# Side-chain changes in a minibinder against a Nitratiruptor acylphosphatase

The starting design was a 93-residue minibinder that rested its fourth helix against an acylphosphatase from an unclassified Nitratiruptor. All structures and binding effects described here were predicted by computation, and none was measured in the laboratory.

Target sequence: MKNCRCRVYGRVQGVWFRKFTQNIANELGVSGWVRNMPDGSVEIEASMPKNVWPKFYEAIKQGPPLARVDRIEVEDIDKSYSGGFEVVR

Starting design: SSEEEEILAVIAEAVKNVKGLSEDQAKRLRERLIRAYREGTGDFKNMPSLSEIRRLLVVEGNPEAVIKAVEQRRNRIANAVEDLTDEILEEDQ

Folding the sequences together gives this model.
């Protein structure tokens, strides 16, 4: 299993990035959450099979049509998620 | 009156641009956005005003601060649209 935290920088708030992430996660069977951060970035914590990770990462890197993803910071975490993928408001 | 008139126009345009809403849903979204703005709640809390942005431009002449404040204002309005749209869609399911 891949358990990670991603911090996504760029024009990523106000472009439906959180909903886009949830839709991708539901399609790929990724569990966790996504939220907007006060500094204008988006934070994701997610759990998925390791073979799913490249697909999830590439989708996040591309983002929805109006987004511009400049940088993604990724780190492994000990926390593991199961069930669905939630948008945190 | 001029700043509120401007934000009401921005809200009306933003609601028009949300795809897939019924007329009733769009009306409810607009009403919730206006209420949240007037109450200064949710995403509108501490949103930079147009007056403050003009002051940063005219008095301080700080382009980085102006850009940051404009981005914050844009993000706050857009985030409110997203959050309240999702609330309405979830309520109607």

The helix lay along the target loop running from Gln13 to Trp16. At its centre, the binder's Glu82 packed against Gly14 and Trp16, hydrogen-bonded to the backbone of Val15 and Trp16, and formed a salt bridge with the target's Arg18. Nearby, the binder's Ala78 rested on Gly14 and its Thr85 on Trp16, while its Asn79 hydrogen-bonded to Gln13, Asn36 and the Gly14 backbone. The binder's Asp83 paired with the target's Arg18, and its Asp86 with Lys19 and Arg89. Earlier in the helix, the binder's Arg74 stood close to the like-charged target residue Arg11.

## Step 1: N75H and E90D

Relative to the starting design, N75H with E90D was predicted to make a much poorer binder. The binder's Asn75 had only grazed the target's Gln13 and Gly40, and its Glu90 had grazed Arg89, yet the variant could not be placed on the target with confidence. Such light contacts did not explain the loss, and neither mutation could be singled out.

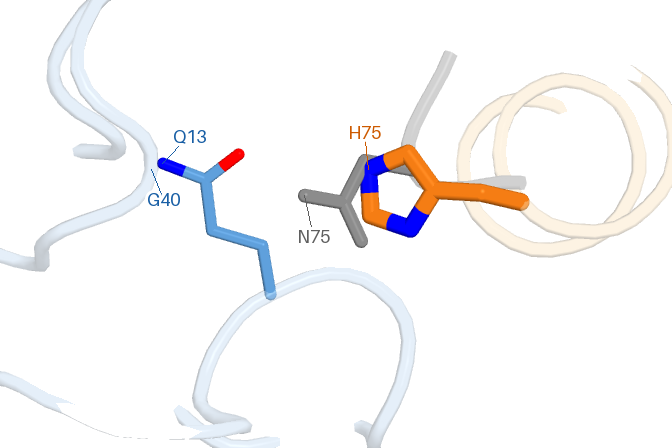
N75H beside Gln13 and Gly40, with the old side chain in gray, the new one in orange and the target's residues in blue. In every panel, a dashed line is a polar contact in that particular model; the discussion ignores those that don't recur across predictions.

## Step 2: A78I and T85A

The predicted affinity conferred by A78I and T85A trailed far behind that of the starting design. The binder's Ala78 had packed on the target's Gly14 and its Thr85 on Trp16; afterwards, no reliable pose emerged. Branched isoleucine may have fitted awkwardly against the loop, or alanine may have left the tryptophan poorly covered.

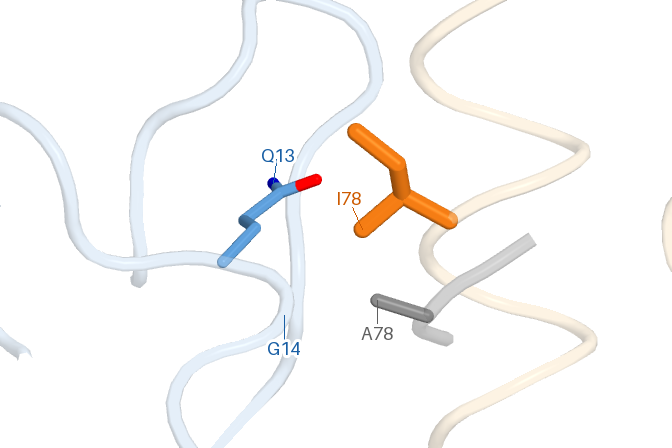
A78I with the target's Gln13 and Gly14.

## Step 3: R74D

Following R74D, predicted affinity decreased from that of the starting design. Replacing a positive charge beside the target's Arg11 with a negative one might seem favorable, but Asp74 made no lasting contact. The binder's Glu82 also lost its packing on Gly14 and its hydrogen bond to the Val15 backbone. Aspartate was probably too short to exploit the opposite charge.

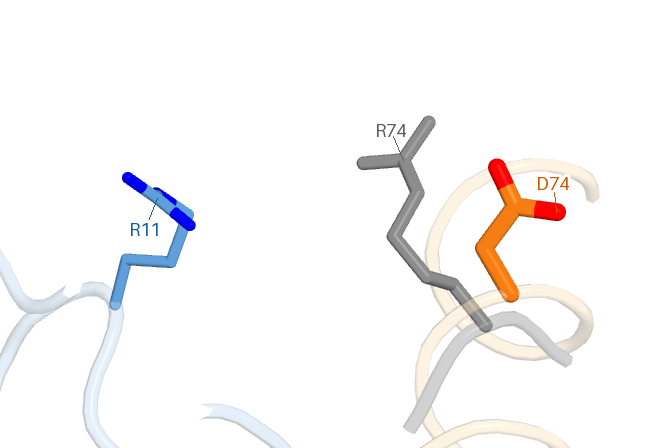
R74D with the target's Arg11.

## Step 4: D83E

D83E made a far poorer predicted binder than the starting design. The binder's Asp83 had formed a salt bridge with the target's Arg18 and packed against Arg89, whereas the glutamate variant had no dependable binding mode. Since the charge was unchanged, the extra methylene group had presumably misplaced the carboxylate.

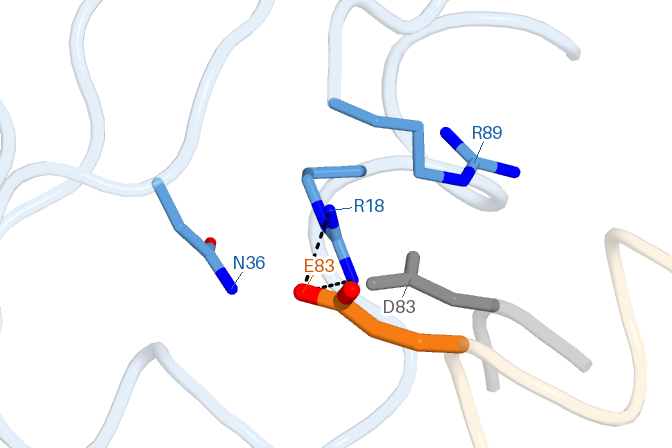
D83E among the target's Arg18, Asn36 and Arg89.

## Step 5: D83I

The computed affinity with D83I fell well short of the starting design's. Isoleucine could not reproduce the salt bridge to the target's Arg18, and it put a nonpolar group beside that residue and Arg89. The complex again became uncertain. Together with step 4, this suggested that both the charge and the length of aspartate mattered.

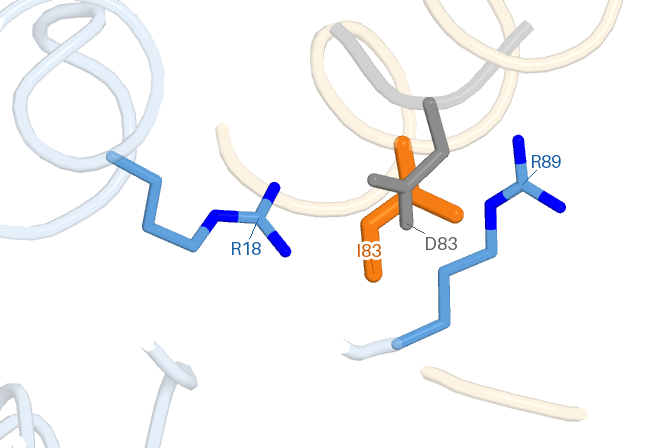
D83I with the target's Arg18 and Arg89.

## Step 6: E82D

Predicted affinity dropped sharply after E82D, with the starting design as reference. The binder's Glu82 had reached both the target's Arg18 and the backbone of Val15 and Trp16, but the shorter acid gave no convincing pose. Backbone amides hold a carboxylate well only at the proper distance and angle, which aspartate probably could not achieve.

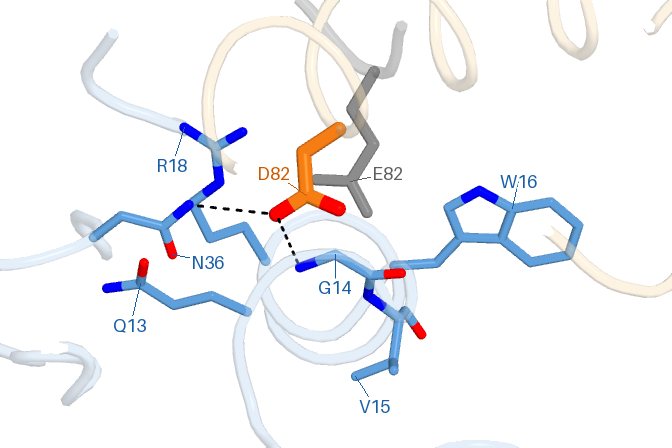
E82D beside the target's Gly14, Val15, Trp16 and Arg18.

## Step 7: R74E and D83E

Compared with the starting design, R74E with D83E produced a much weaker binder in the model. The pair put an acid near the target's Arg11 and lengthened the one that had bridged to Arg18, leaving the binding mode unresolved. D83E alone had done comparable damage, so little could be learned about Glu74.

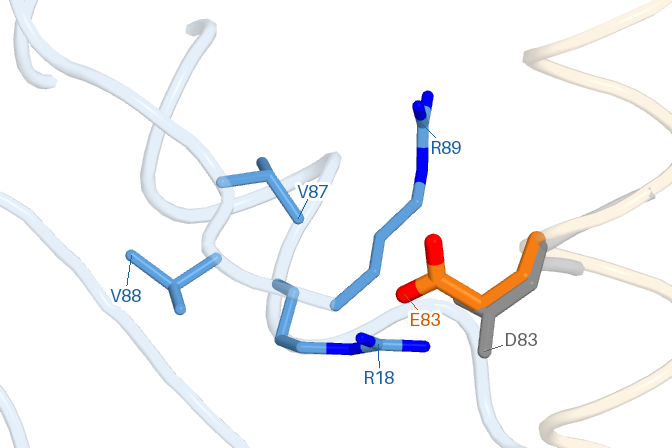
D83E near the target's Arg18 and Arg89, with the variant laid onto the earlier design's pose.

## Step 8: A78L

The predicted affinity conferred by A78L far exceeded that of the starting design. Leucine packed on the target's Gly14 as alanine had, and the binder's Arg74 gained a hydrogen bond to the Gln13 backbone. Glycine leaves its backbone exposed, and leucine may have covered that surface more fully while helping to seat the helix. A78L was carried forward in the new best design so far.

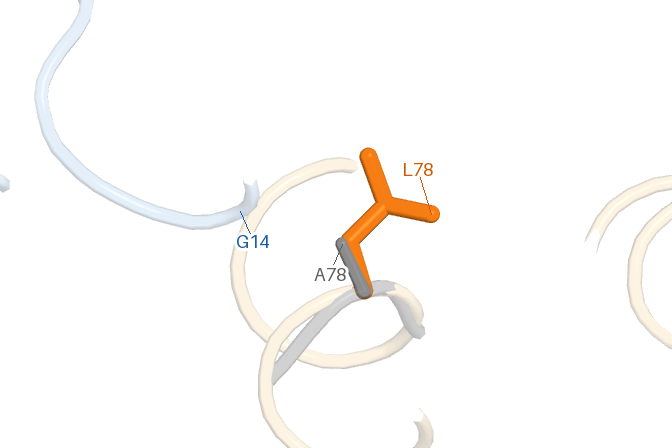
A78L against the target's Gly14.

## Step 9: E82L and D83Q

Following E82L and D83Q, computed affinity decreased steeply from that of the best design so far. In that design the binder's Glu82 and Asp83 both paired with the target's Arg18, and Asp83 also paired with Arg89. The mutations removed both charges, and no trustworthy pose remained. Leucine also could not hydrogen-bond to the loop backbone, although the separate cost of each change was unknown.

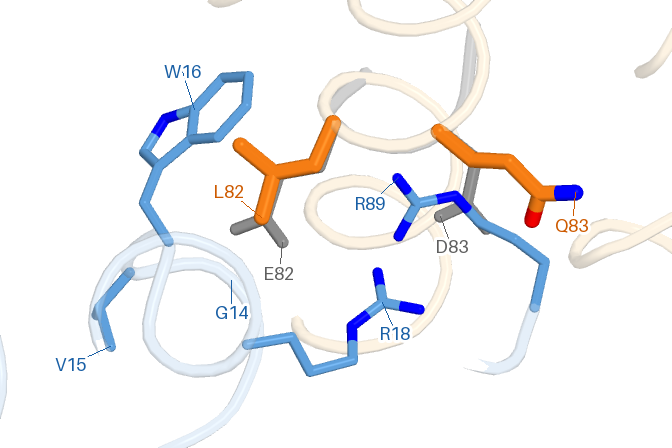
E82L and D83Q near the target's Val15, Trp16, Arg18 and Arg89, with the variant laid onto the earlier design's pose.

## Step 10: L78E

Relative to the best design so far, L78E was predicted to make a far poorer binder. Glutamate still packed on the target's Gly14, but the binder's Arg74 lost its packing on Arg11 and its bond to the Gln13 backbone, and its Asp86 lost the salt bridge to Lys19. A charge without a partner against the loop may have unsettled the helix along its length.

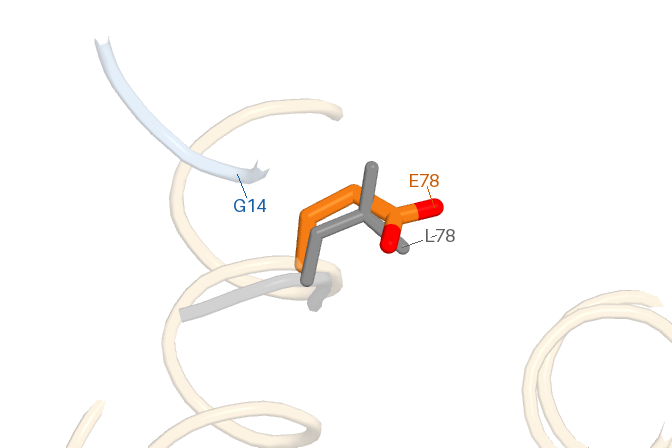
L78E against the target's Gly14.

## Step 11: L78F

The modelled affinity with L78F roughly equalled that of the best design so far. Phenylalanine packed on the target's Gly14 just as leucine had. The site apparently had room for another large nonpolar group but gained nothing from the ring, and Leu78 was retained.

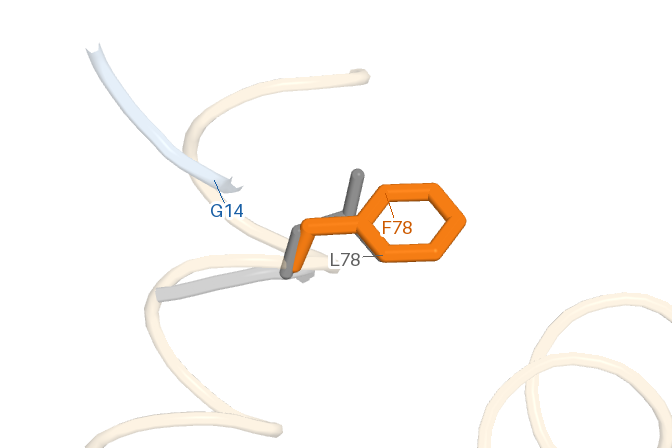
L78F against the target's Gly14.

## Step 12: R74H

After R74H, predicted affinity fell far below that of the best design so far. The binder's Arg74 had packed on the target's Arg11 and hydrogen-bonded to the Gln13 backbone. Histidine kept no stable contact, and the neighboring Asn75 lost its packing on Gln13. Arginine's reach seemed to outweigh the cost of like charges, perhaps because the flat ends of arginine side chains can stack.

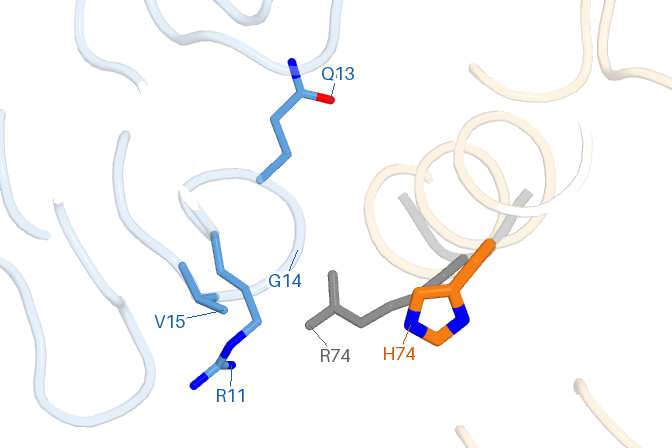
R74H near the target's Arg11 and Gln13.

## Step 13: L78G and N79T

L78G with N79T made a better predicted binder than the best design so far. Gly78 only brushed the target's Gly14. Thr79 kept the hydrogen bond to Asn36 but gave up those to Gln13 and the Gly14 backbone, and the binder's Arg74 lost its bond to Gln13. Meanwhile Val18, in a binder loop, began to pack on the target's Trp16.

The smaller side chains may have let the binder settle differently, but the contacts did not fully explain the gain, and neither mutation was tested alone. Both were carried forward in the new best design so far.

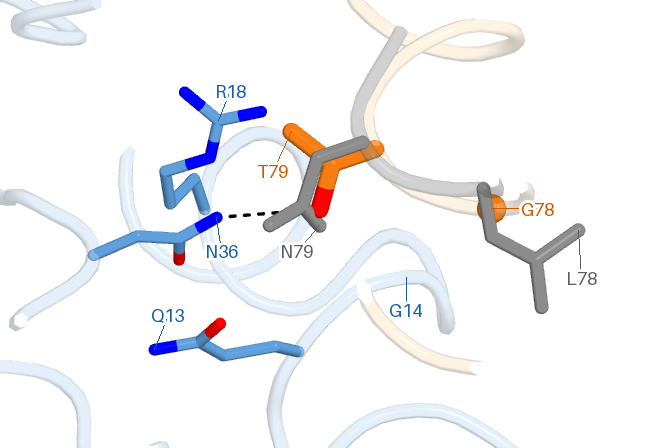
L78G and N79T with the target's Gln13, Gly14, Arg18 and Asn36.

## Step 14: R74E and E82M

The computed affinity conferred by R74E and E82M lagged far behind that of the best design so far, and the pose became uncertain. The binder lost the arginine that had packed on the target's Arg11, along with the carboxylate that had held Arg18 and the loop backbone. Methionine had glutamate's reach but not its charge. Either change could have been responsible.

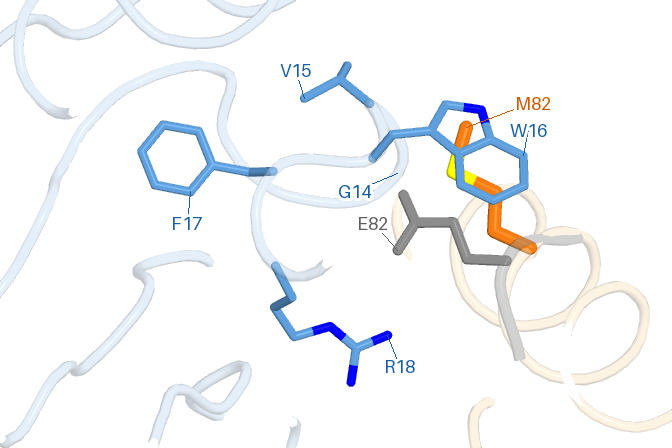
E82M beside the target's loop from Gly14 to Arg18.

## Step 15: R74N

With the best design so far as reference, predicted affinity decreased greatly after R74N. Asparagine removed the like charge beside the target's Arg11, but it also lost the packing there and found no consistent contact. Like aspartate and histidine, it was probably too short.

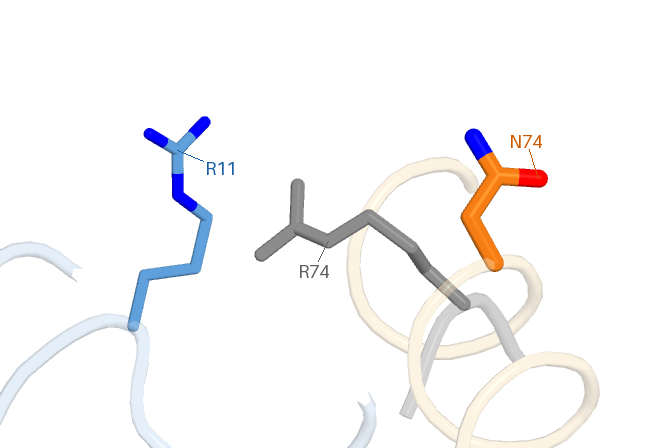
R74N with the target's Arg11.

## Step 16: E82A and E90K

E82A with E90K was predicted to make a much poorer binder than the best design so far, and no confident complex was obtained. Alanine could supply neither the bonds to the target's Val15 and Trp16 backbone nor the salt bridge to Arg18. Lysine placed a positive charge where the binder's Glu90 had grazed the target's Arg89. The loss of Glu82 was the likelier cause, though it was not isolated.

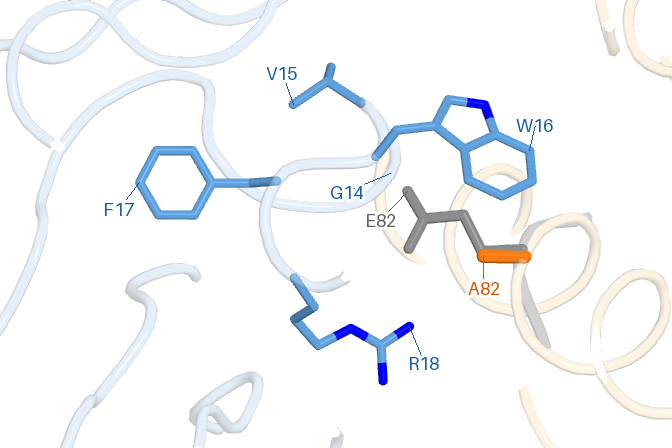
E82A beside the target's loop from Gly14 to Arg18, with the variant laid onto the earlier design's pose.

## The final design

The best design overall came from step 13 and differed from the start by A78G and N79T. Its predicted binding was far better than the starting design's, and its interface was modelled with confidence.

Final design: SSEEEEILAVIAEAVKNVKGLSEDQAKRLRERLIRAYREGTGDFKNMPSLSEIRRLLVVEGNPEAVIKAVEQRRNRIGTAVEDLTDEILEEDQ

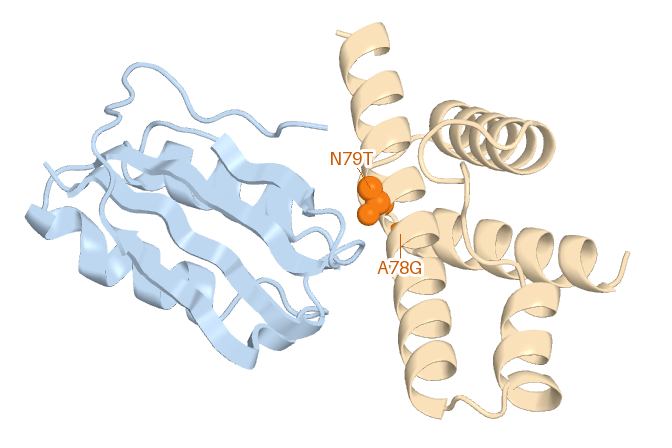
The whole final complex, with the target in pale blue, the binder in pale orange and the side chains that differ from the start as orange spheres.

## What the target wants from a binder

The predictions favored acids of exact length at the centre of the binder's helix: glutamate at 82, to reach the target's loop backbone and Arg18, and aspartate at 83, beside Arg18 and Arg89. They also favored arginine at binder position 74, despite its charge, where it packed on the target's Arg11. Around this core, the binder's Asp86 paired with Lys19, its Asn75 lay on Gln13, and its Thr85 and Val18 covered Trp16, though none of these was varied alone.

The room for improvement lay opposite the target's Gly14 and Asn36. With Asn79 in the binder, leucine or phenylalanine suited position 78, but glycine there combined with Thr79, which kept the bond to Asn36, was predicted to do better still. The predictions disfavored an acid at 78, shorter side chains at 74, and any tested change to the length or charge of the acids at 82 and 83.